# Tuning a nanobody against a hoverfly lipid-transfer protein

The surface covered by this nanobody consisted of a short helix, a neighbouring strand and a loop leading into another helix, with acidic and hydrophobic side chains lying close together. It belonged to non-specific lipid-transfer protein-like 1 from Syrphini, possibly represented here by a single domain. All structures and binding outcomes below came from computer prediction, not from measurement.

Target sequence: MNSQVIIEKIMEKMQAVDPAERTIFVIYQFHFTKADGTPSKSFVFDLKDLKIYEGTTDKADGEVTIIDEDFYALVSKKMSLDEYIASGKAKMSGNVSDLKKLVEKYHI

Starting nanobody: QVQLVESGGGLVQAGGSLRLSCAASGFTFSDYAMAWYRQAPGKEREWVAAIFKDPSKKKYADSVKGRFTISRDNAKNTVYLQMNSLKPEDTAVYYCYVYVDREYWGQGTQVTVSA

Predicted structure:
């Protein structure tokens, strides 16, 4: 599944949540790579303004790099986030404390 | 407060063995996967091995498969790395790692393998 299509589905989930029930207010910079490590696209997940857009920002609270082919399995919970991270397949920096909550709240 | 403390490093001849330990505290140890990383001088830190909550589930970097064994003792809050058939290219600082609410690293333990 194309990362753009997956992102559109996540945005639909975010838009469907009652604004009064929101609990996640961070900006995450996501970088996708091919399986061979070749860079692919980057997206900003702005959980403060509830928007996801292609590009980079200097205002991210945390950064995450994952393999684009694993993205669907992670956000649909078909693959364990904890096992993915422990296996050394993700690169992370900054404040990633809400990453697990993000998957739990907005999984597709 | 999460703490990870590695021990068991040292100088060993090629072909020898060492066992590293990582004592963990400040979190519910049995609920988390644990990993070992290493960093040789002038090189980037590299992933070595992981053990999951289910201790029978383990993963290894290709460079160490068949030589290294990761294990854990949940009663002692300790993860181990048994390193056999050591080679000079295994020389590095070895770090214990866990992701709880963020990444936590130990201070590292030096392993030096002489030819």
């Amino acid at each position: 599944m194309n990362s753009q299509v997956i992102i559109e589905k996540i945005m639909e989930k975010m838009q469907a949540v009652d604004p009064a029930e929101r609990t996640i207010f961070v900006i995450y910079q996501f970088h996708f790579t091919k399986a061979d490590g070749t860079p692919s696209k980057s997206f900003v997940f702005d959980l403060k303004d509830l928007k996801i857009y292609e590009g980079t920002t200097d205002k991210a609270d945390g950064e995450v790099t994952i393999i684009d082919e694993d993205f669907y399995a992670l956000v649909s919970k078909k693959m364990s986030l904890d096992e993915y991270i422990a296996s050394g397949k993700a690169k992370m920096s900054g404040n990633v404390s809400d990453l697990k909550k993000l998957v739990e709240k907005y999984h597709i | 407060q999460v703490q990870l403390v590695e021990s068991g490093g040292g100088l060993v001849q090629a072909g020898g063995s060492l066992r590293l330990s990582c004592a963990a505290s400040g979190f519910t140890f049995s609920d988390y996967a644990m990993a070992w990383y290493r960093q040789a001088p002038g090189k980037e830190r590299e992933w070595v091995a992981a053990i999951f909550k289910d201790p029978s589930k383990k993963k290894y970097a290709d460079s160490v498969k068949g030589r290294f064994t990761i294990s854990r003792d949940n009663a002692k809050n300790t993860v181990y790395l048994q390193m056999n058939s050591l080679k000079p290219e295994d020389t590095a600082v070895y770090y214990c790692y866990v992701y709880v609410d963020r990444e936590y690293w130990g201070q590292g333990t030096q392993v030096t393998v002489s030819a």

Residues are numbered sequentially along each chain, not by an antibody scheme. At the outset, the binder's framework residue W47 hydrogen-bonded to the backbone of target A86 and rested against target S87 and G88. CDR2 met target E83 and A86, while CDR3 covered target I85, M92 and V96. Each trial changed the parent sequence, meaning the best binder up to that point.

## The hydrophobic patch and the helix beside it

Trial 1 made K57→R + Y99→Q. In CDR2, K57 only grazed target E83. In CDR3, Y99 lay against target I85, M92 and V96 and hydrogen-bonded to the V96 backbone. All told, the variant was predicted to bind far more weakly. No reliable pose emerged. Glutamine probably covered the hydrophobic patch poorly, although the two changes were not separated.

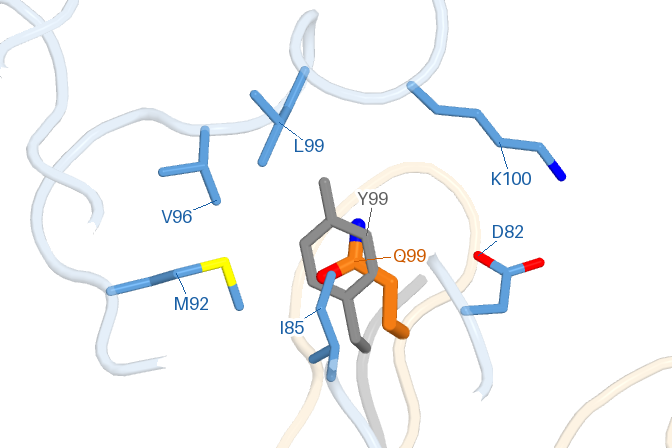
Y99→Q near target I85, M92 and V96, with the old side chain gray, the new one orange and target residues blue. The close-ups each come from a single predicted structure, whose polar contacts are dashed; only those that persist from model to model count as bonds in the text.

Trial 2 made F52→S in CDR2, where the ring had rested on target E83. The computed verdict was strongly destabilizing for binding. Serine hydrogen-bonded to E83 and binder Y32 gained contact with target D82, but binder A50 lost target A86. An exposed hydrogen bond was apparently poor payment for a broad packing surface.

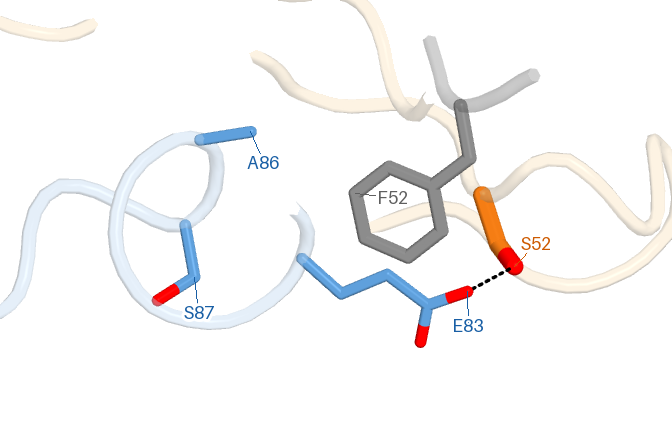
F52→S beside target E83, A86 and S87.

Trial 3 combined Y99→D + D101→E in CDR3. Y99 covered the hydrophobic patch, while D101 brushed target V96 and S97. The binder bearing both fell far below the parent sequence in predicted binding. Its placement was uncertain. Burying a carboxylate against nonpolar residues is costly, which may explain the loss.

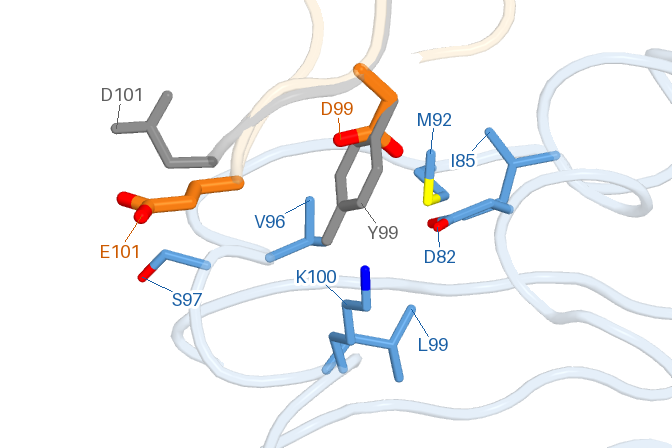
Y99→D + D101→E laid onto the parent's pose, near target I85, M92, V96 and S97.

Trial 4 tried F52→Y + Y99→I, altering the rings on target E83 and on the hydrophobic patch. Afterwards, the binder was expected to hold on much more loosely. It found no convincing pose. Isoleucine kept position 99 nonpolar but may have lacked the reach, and the added hydroxyl at 52 could also have interfered.

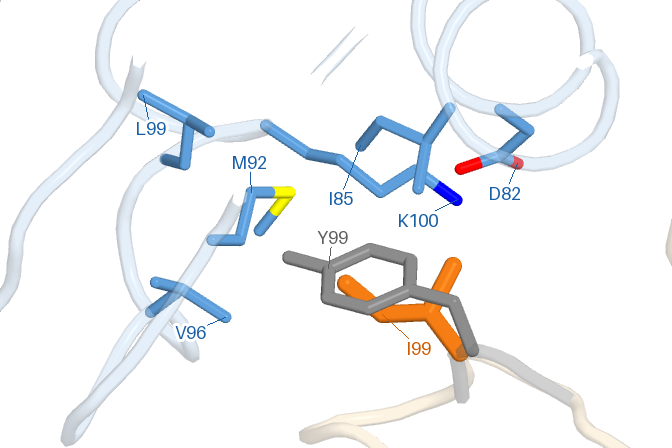
Y99→I among target I85, M92 and V96.

## The rim of the site

Trial 5 made K57→F + R102→T. K57 had only fleeting contact with target E83, and R102 in CDR3 had no lasting target contact. I'd call this pair a predicted winner, and it became the parent sequence. T102 settled against target S97, whereas F57 made no persistent contact. The compact threonine may have fitted the rim better, but neither change was tested alone.

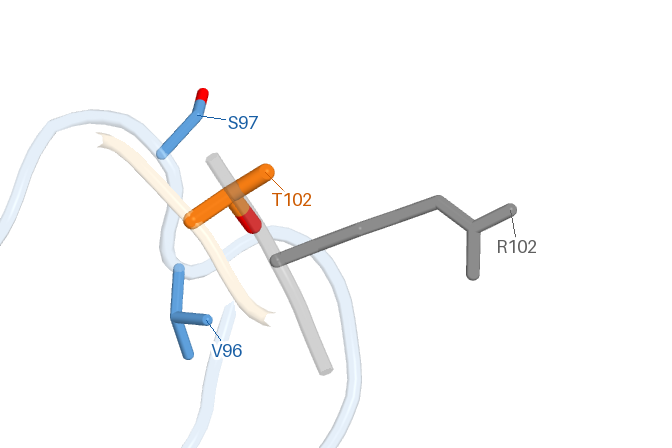
R102→T beside target V96 and S97.

Trial 6 made Y32→F in CDR1, where tyrosine leaned on target D82. Overall, predicted binding was about the same, and the parent sequence was kept. Phenylalanine made the same contact, suggesting that the hydroxyl contributed little.

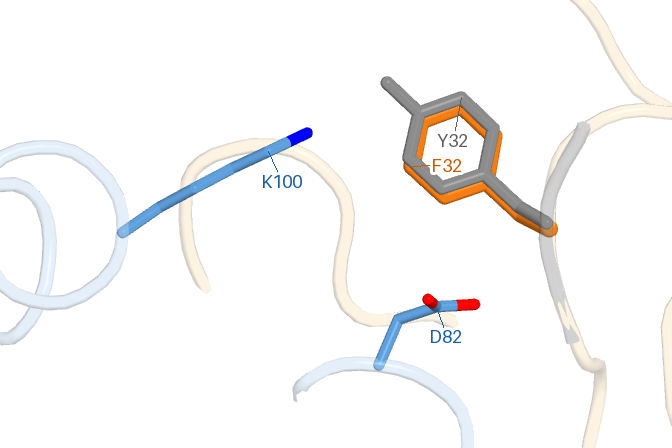
Y32→F near target D82 and K100.

## CDR3 over the helix and strand

Trial 7 combined Y97→W + Y99→P. Both tyrosines touched target I85, and Y99 also reached target M92 and the V96 backbone. The prediction marked the pair as severely destabilizing for binding. No dependable complex was obtained. Tryptophan could have crowded the helix, while proline removed a ring and restricted the loop's backbone.

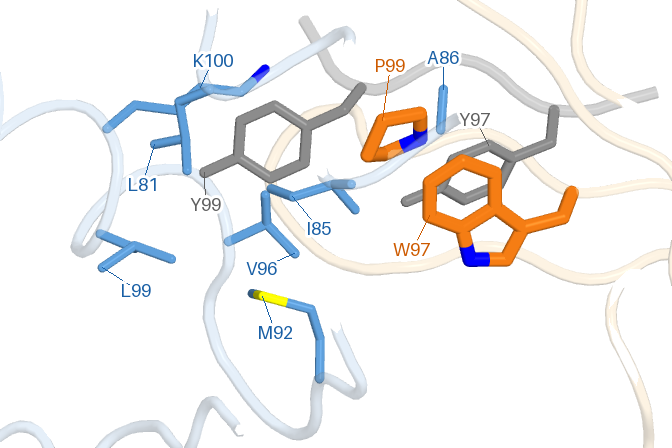
Y97→W + Y99→P near target I85, A86, M92 and V96.

Trial 8 made Y97→F, removing only the hydroxyl from a residue resting on target I85. This binder underperformed the parent sequence in the prediction. F97 still met I85 and binder E103 gained target V96, but binder Y99 lost target M92. The hydroxyl may have helped arrange the neighbouring CDR3 side chains.

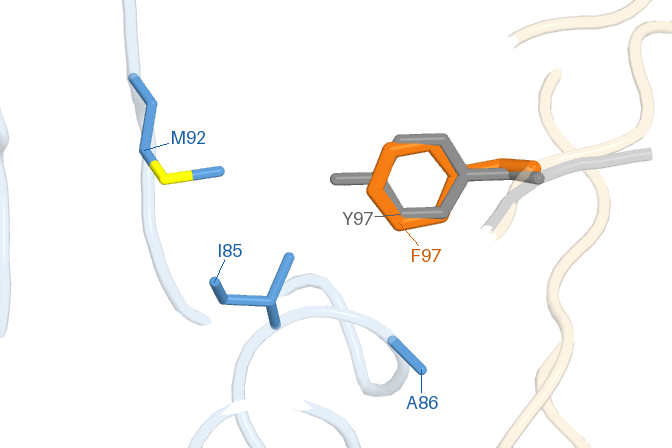
Y97→F beside target I85, A86 and M92.

Trial 9 paired A35→S + E103→I. A35 in CDR1 sat against target A86, and E103 in CDR3 against target M92. With these changes, the modelled grip was looser than the parent's. S35 hydrogen-bonded to the A86 backbone, I103 touched M92 and V96, and binder Y99 and V100 reached target K100. However, binder A33 lost its backbone hydrogen bond to target D82 and its packing on E83, and binder T102 left target S97. The binder seemed to have shifted, giving up more than it gained.

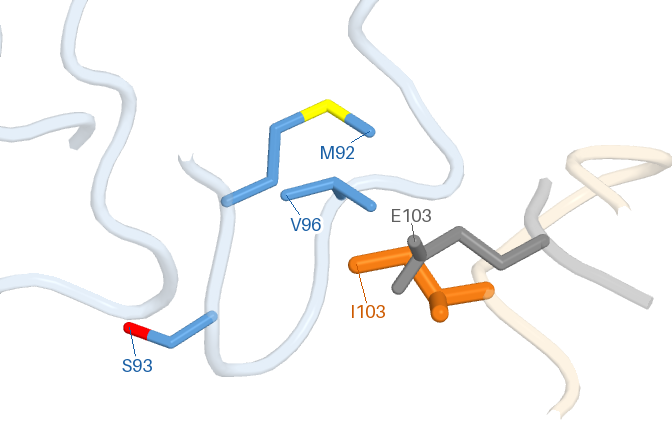
E103→I near target M92, S93 and V96.

Trial 10 made F52→Y + E103→F, at the contacts with target E83 and M92. I'd count this a heavy loser for predicted binding. The binder could not be placed with confidence. F52→Y had now appeared in two poor pairs, but crowding by the new ring at 103 was also plausible.

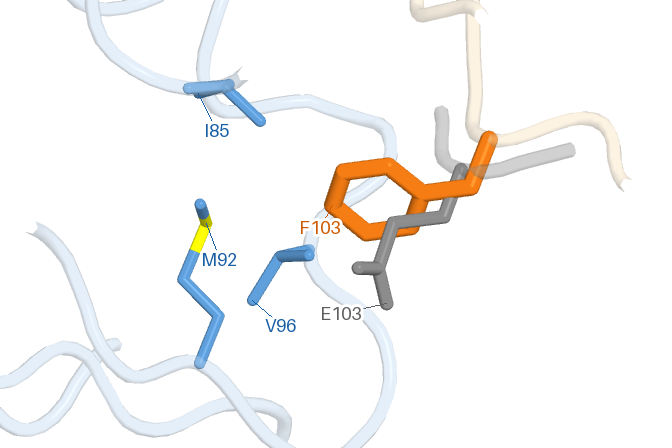
E103→F near target I85, M92 and V96.

## The acidic end of the helix

Trial 11 made A33→F in CDR1. The alanine nestled against target E83 while its backbone hydrogen-bonded to target D82. In sum, the variant was computed to bind far more weakly. It had no trustworthy pose, most likely because a ring could not fit where the backbone approached the helix so closely.

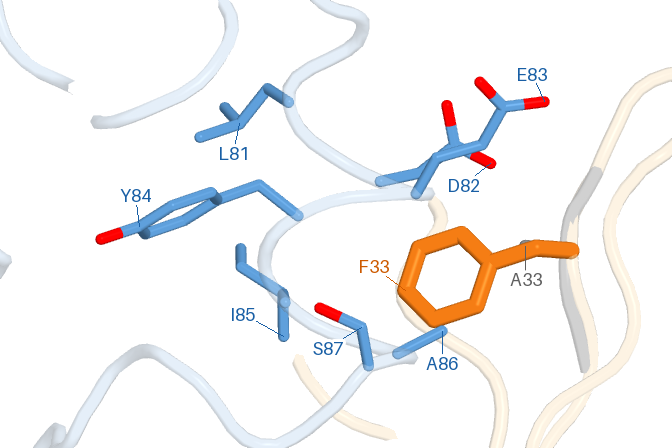
A33→F laid onto the parent's pose, against the target segment from L81 to S87.

Trial 12 combined D31→E + K53→Y. D31 in CDR1 skimmed target D82, and K53 in CDR2 skimmed target E83. The modelled verdict was sharply destabilizing for binding. E31 remained marginal and Y53 packed against E83, but binder A33 lost its hydrogen bond to D82. That loss, or the removal of a positive charge near the acids, may have outweighed the new packing.

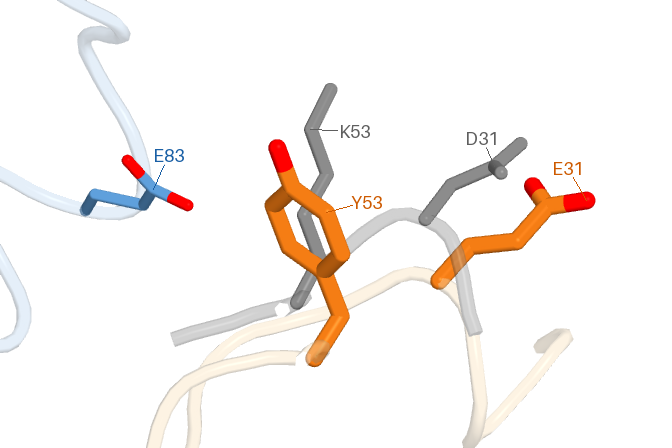
D31→E + K53→Y, with target E83.

## The patch and its acidic neighbours

Trial 13 made Y32→F + Y99→E, changing the residues on target D82 and on the hydrophobic patch. The binder carrying them trailed far behind the parent in predicted binding. No credible pose was found. Because Y32→F alone had been neutral, the glutamate was the likely cause, placing a charge against target I85 and M92.

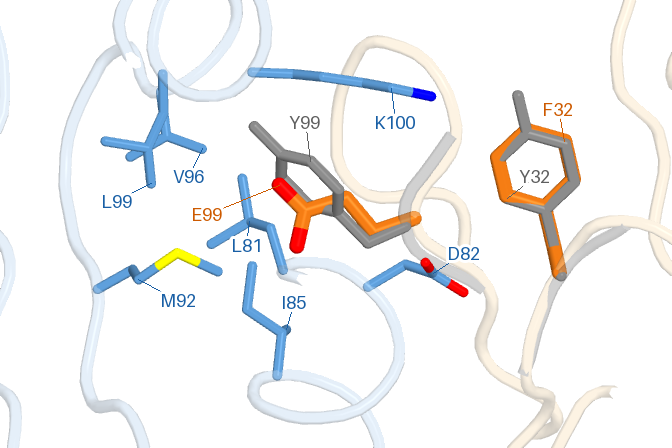
Y32→F + Y99→E laid onto the parent's pose, near target D82, I85, M92 and V96.

Trial 14 made Y99→F. The tyrosine packed against target I85 and M92 and hydrogen-bonded to the backbone of target V96. After this change, the binder was predicted to hold on more tightly, and it became the new parent sequence, retaining F57 and T102. F99 kept both packing partners, although the hydrogen bond disappeared and binder T102 lost target S97. The patch seemed to favor a plain ring, perhaps because the hydrogen bond had not repaid the cost of stripping water from the hydroxyl.

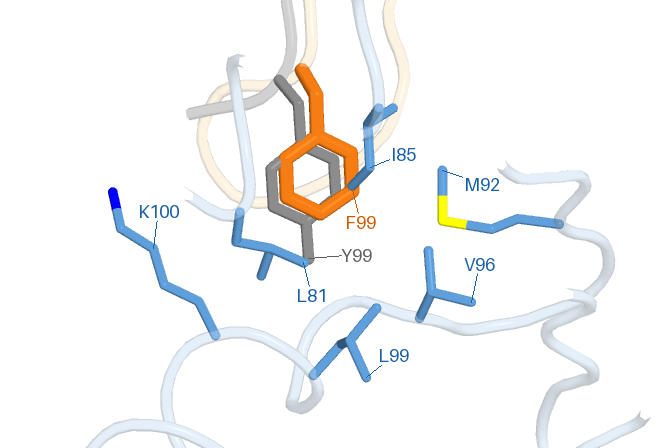
Y99→F among target I85, M92 and V96.

Trial 15 paired K59→E + F99→V. K59 in CDR2 lightly touched target S87, while F99 spanned target I85 and M92. I'd call the pair a big predicted loser. E59 stayed peripheral, and V99 reached I85 but not M92. Binder F52 gained target S87 and the K53 backbone bonded to target E83, but binder A33 lost its bond to target D82. Valine was probably too short, though the charge reversal may have contributed.

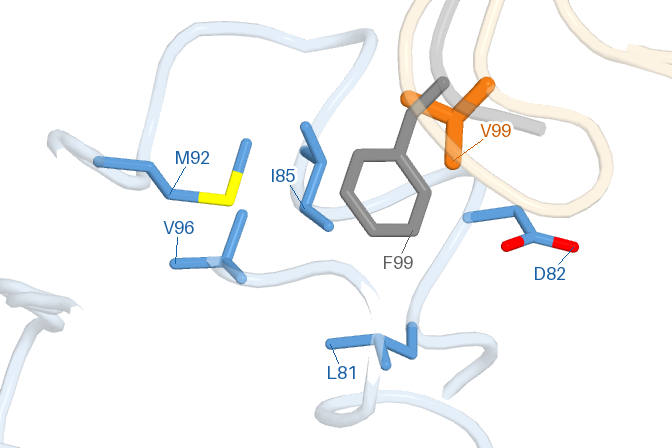
F99→V near target I85, M92 and V96.

Trial 16 made K53→E, where lysine had only brushed target E83. Altogether, the variant was expected to bind far more weakly. Its pose was unresolved. Repulsion from target D82 and E83 was the likely reason, since charges act even without close packing.

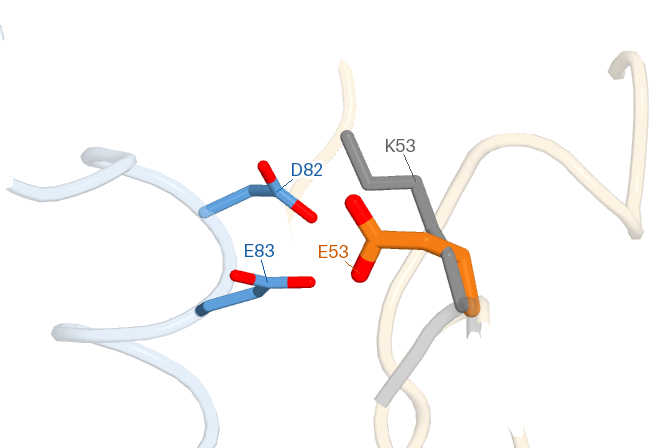
K53→E laid onto the parent's pose, near target D82 and E83.

## The edges and middle of the site

Trial 17 combined Y32→I + D101→E. Y32 rested on target D82, and D101 grazed target V96 and S97. The computed verdict was stabilizing for binding, and both changes joined the parent sequence. I32 still packed against D82 and E101 remained marginal, so the contacts did not explain the gain or show which change produced it.

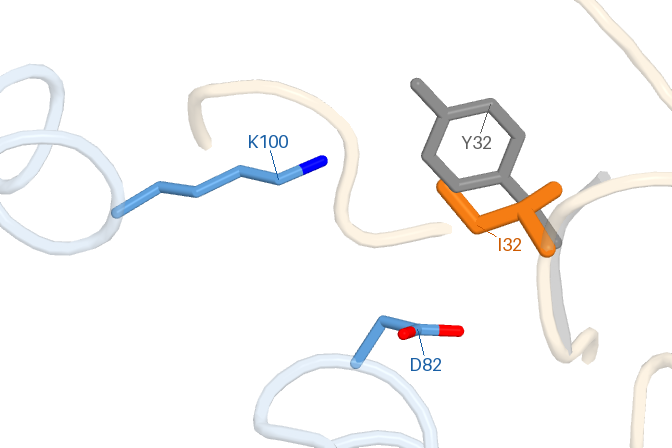
Y32→I near target D82 and K100.

Trial 18 made A50→Q in CDR2, where alanine faced target A86. The resulting binder fell well short of the parent, with a large predicted loss. No stable placement emerged. Two facing methyl groups probably left no room for a longer, polar side chain.

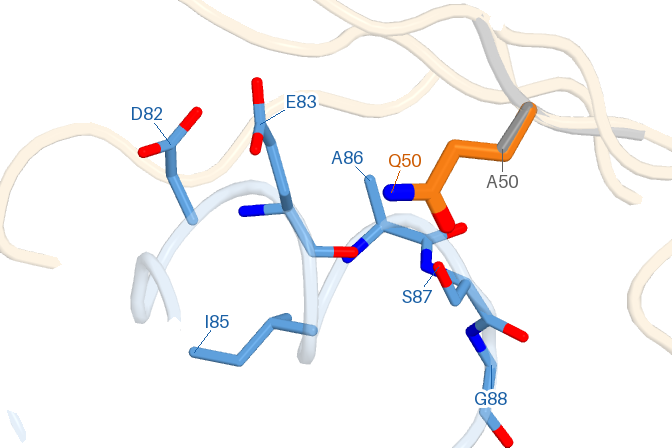
A50→Q laid onto the parent's pose, near target E83, A86 and S87.

Trial 19 made Y97→G + F99→Y. Both original rings touched target I85, and F99 also met target M92. With the pair in place, the predicted hold was much looser. G97 made no lasting contact, Y99 lay against target L81, D82 and I85 instead of reaching M92, and binder E103 moved onto I85. Removing the ring at 97 plausibly let its neighbours slide out of position, though this trial did not isolate that change.

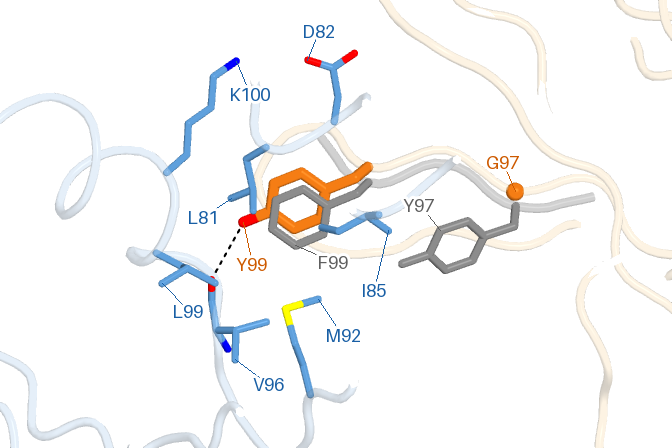
Y97→G + F99→Y near target L81, D82, I85 and M92.

## What the target wants from a binder

The best design came from trial 17 and carried Y32→I + K57→F + Y99→F + D101→E + R102→T. It was predicted to bind far better than the starting nanobody, with a confidently modelled interface.

Final sequence: QVQLVESGGGLVQAGGSLRLSCAASGFTFSDIAMAWYRQAPGKEREWVAAIFKDPSFKKYADSVKGRFTISRDNAKNTVYLQMNSLKPEDTAVYYCYVFVETEYWGQGTQVTVSA

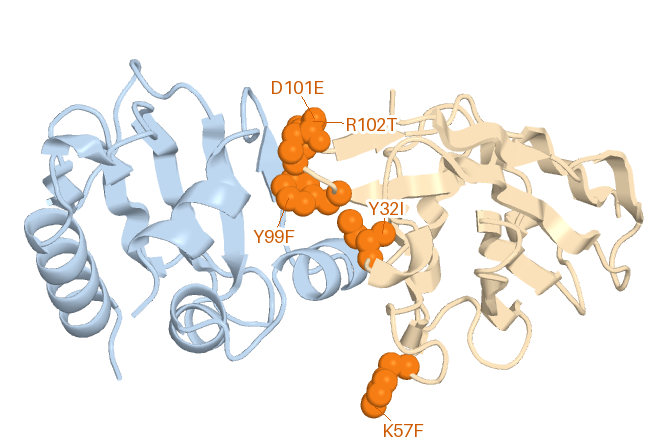
The final complex, with the target pale blue, the binder pale orange and side chains that differ from the start as orange spheres.

The predictions favored aromatic cover for target I85 and M92: tyrosine at binder position 97 and phenylalanine at 99, with E103 alongside M92. Against the helix, they favored alanine at binder positions 33 and 50, and the best design also kept A35. These small residues apparently let the A33 backbone bond to target D82 and binder W47 bond to the backbone of target A86. Binder F52 supplied a broad face for target E83, while position 32 accepted either a ring or isoleucine against target D82.

The predictions argued against bulk at binder positions 33 and 50 and against an acid at 53, where lysine suited the nearby target carboxylates. Every variant with a charged or non-aromatic residue at 99 fared badly, though each also carried another change. New hydrogen bonds did not make up for lost packing, and the computed gains came from designs that preserved the close fit along the helix.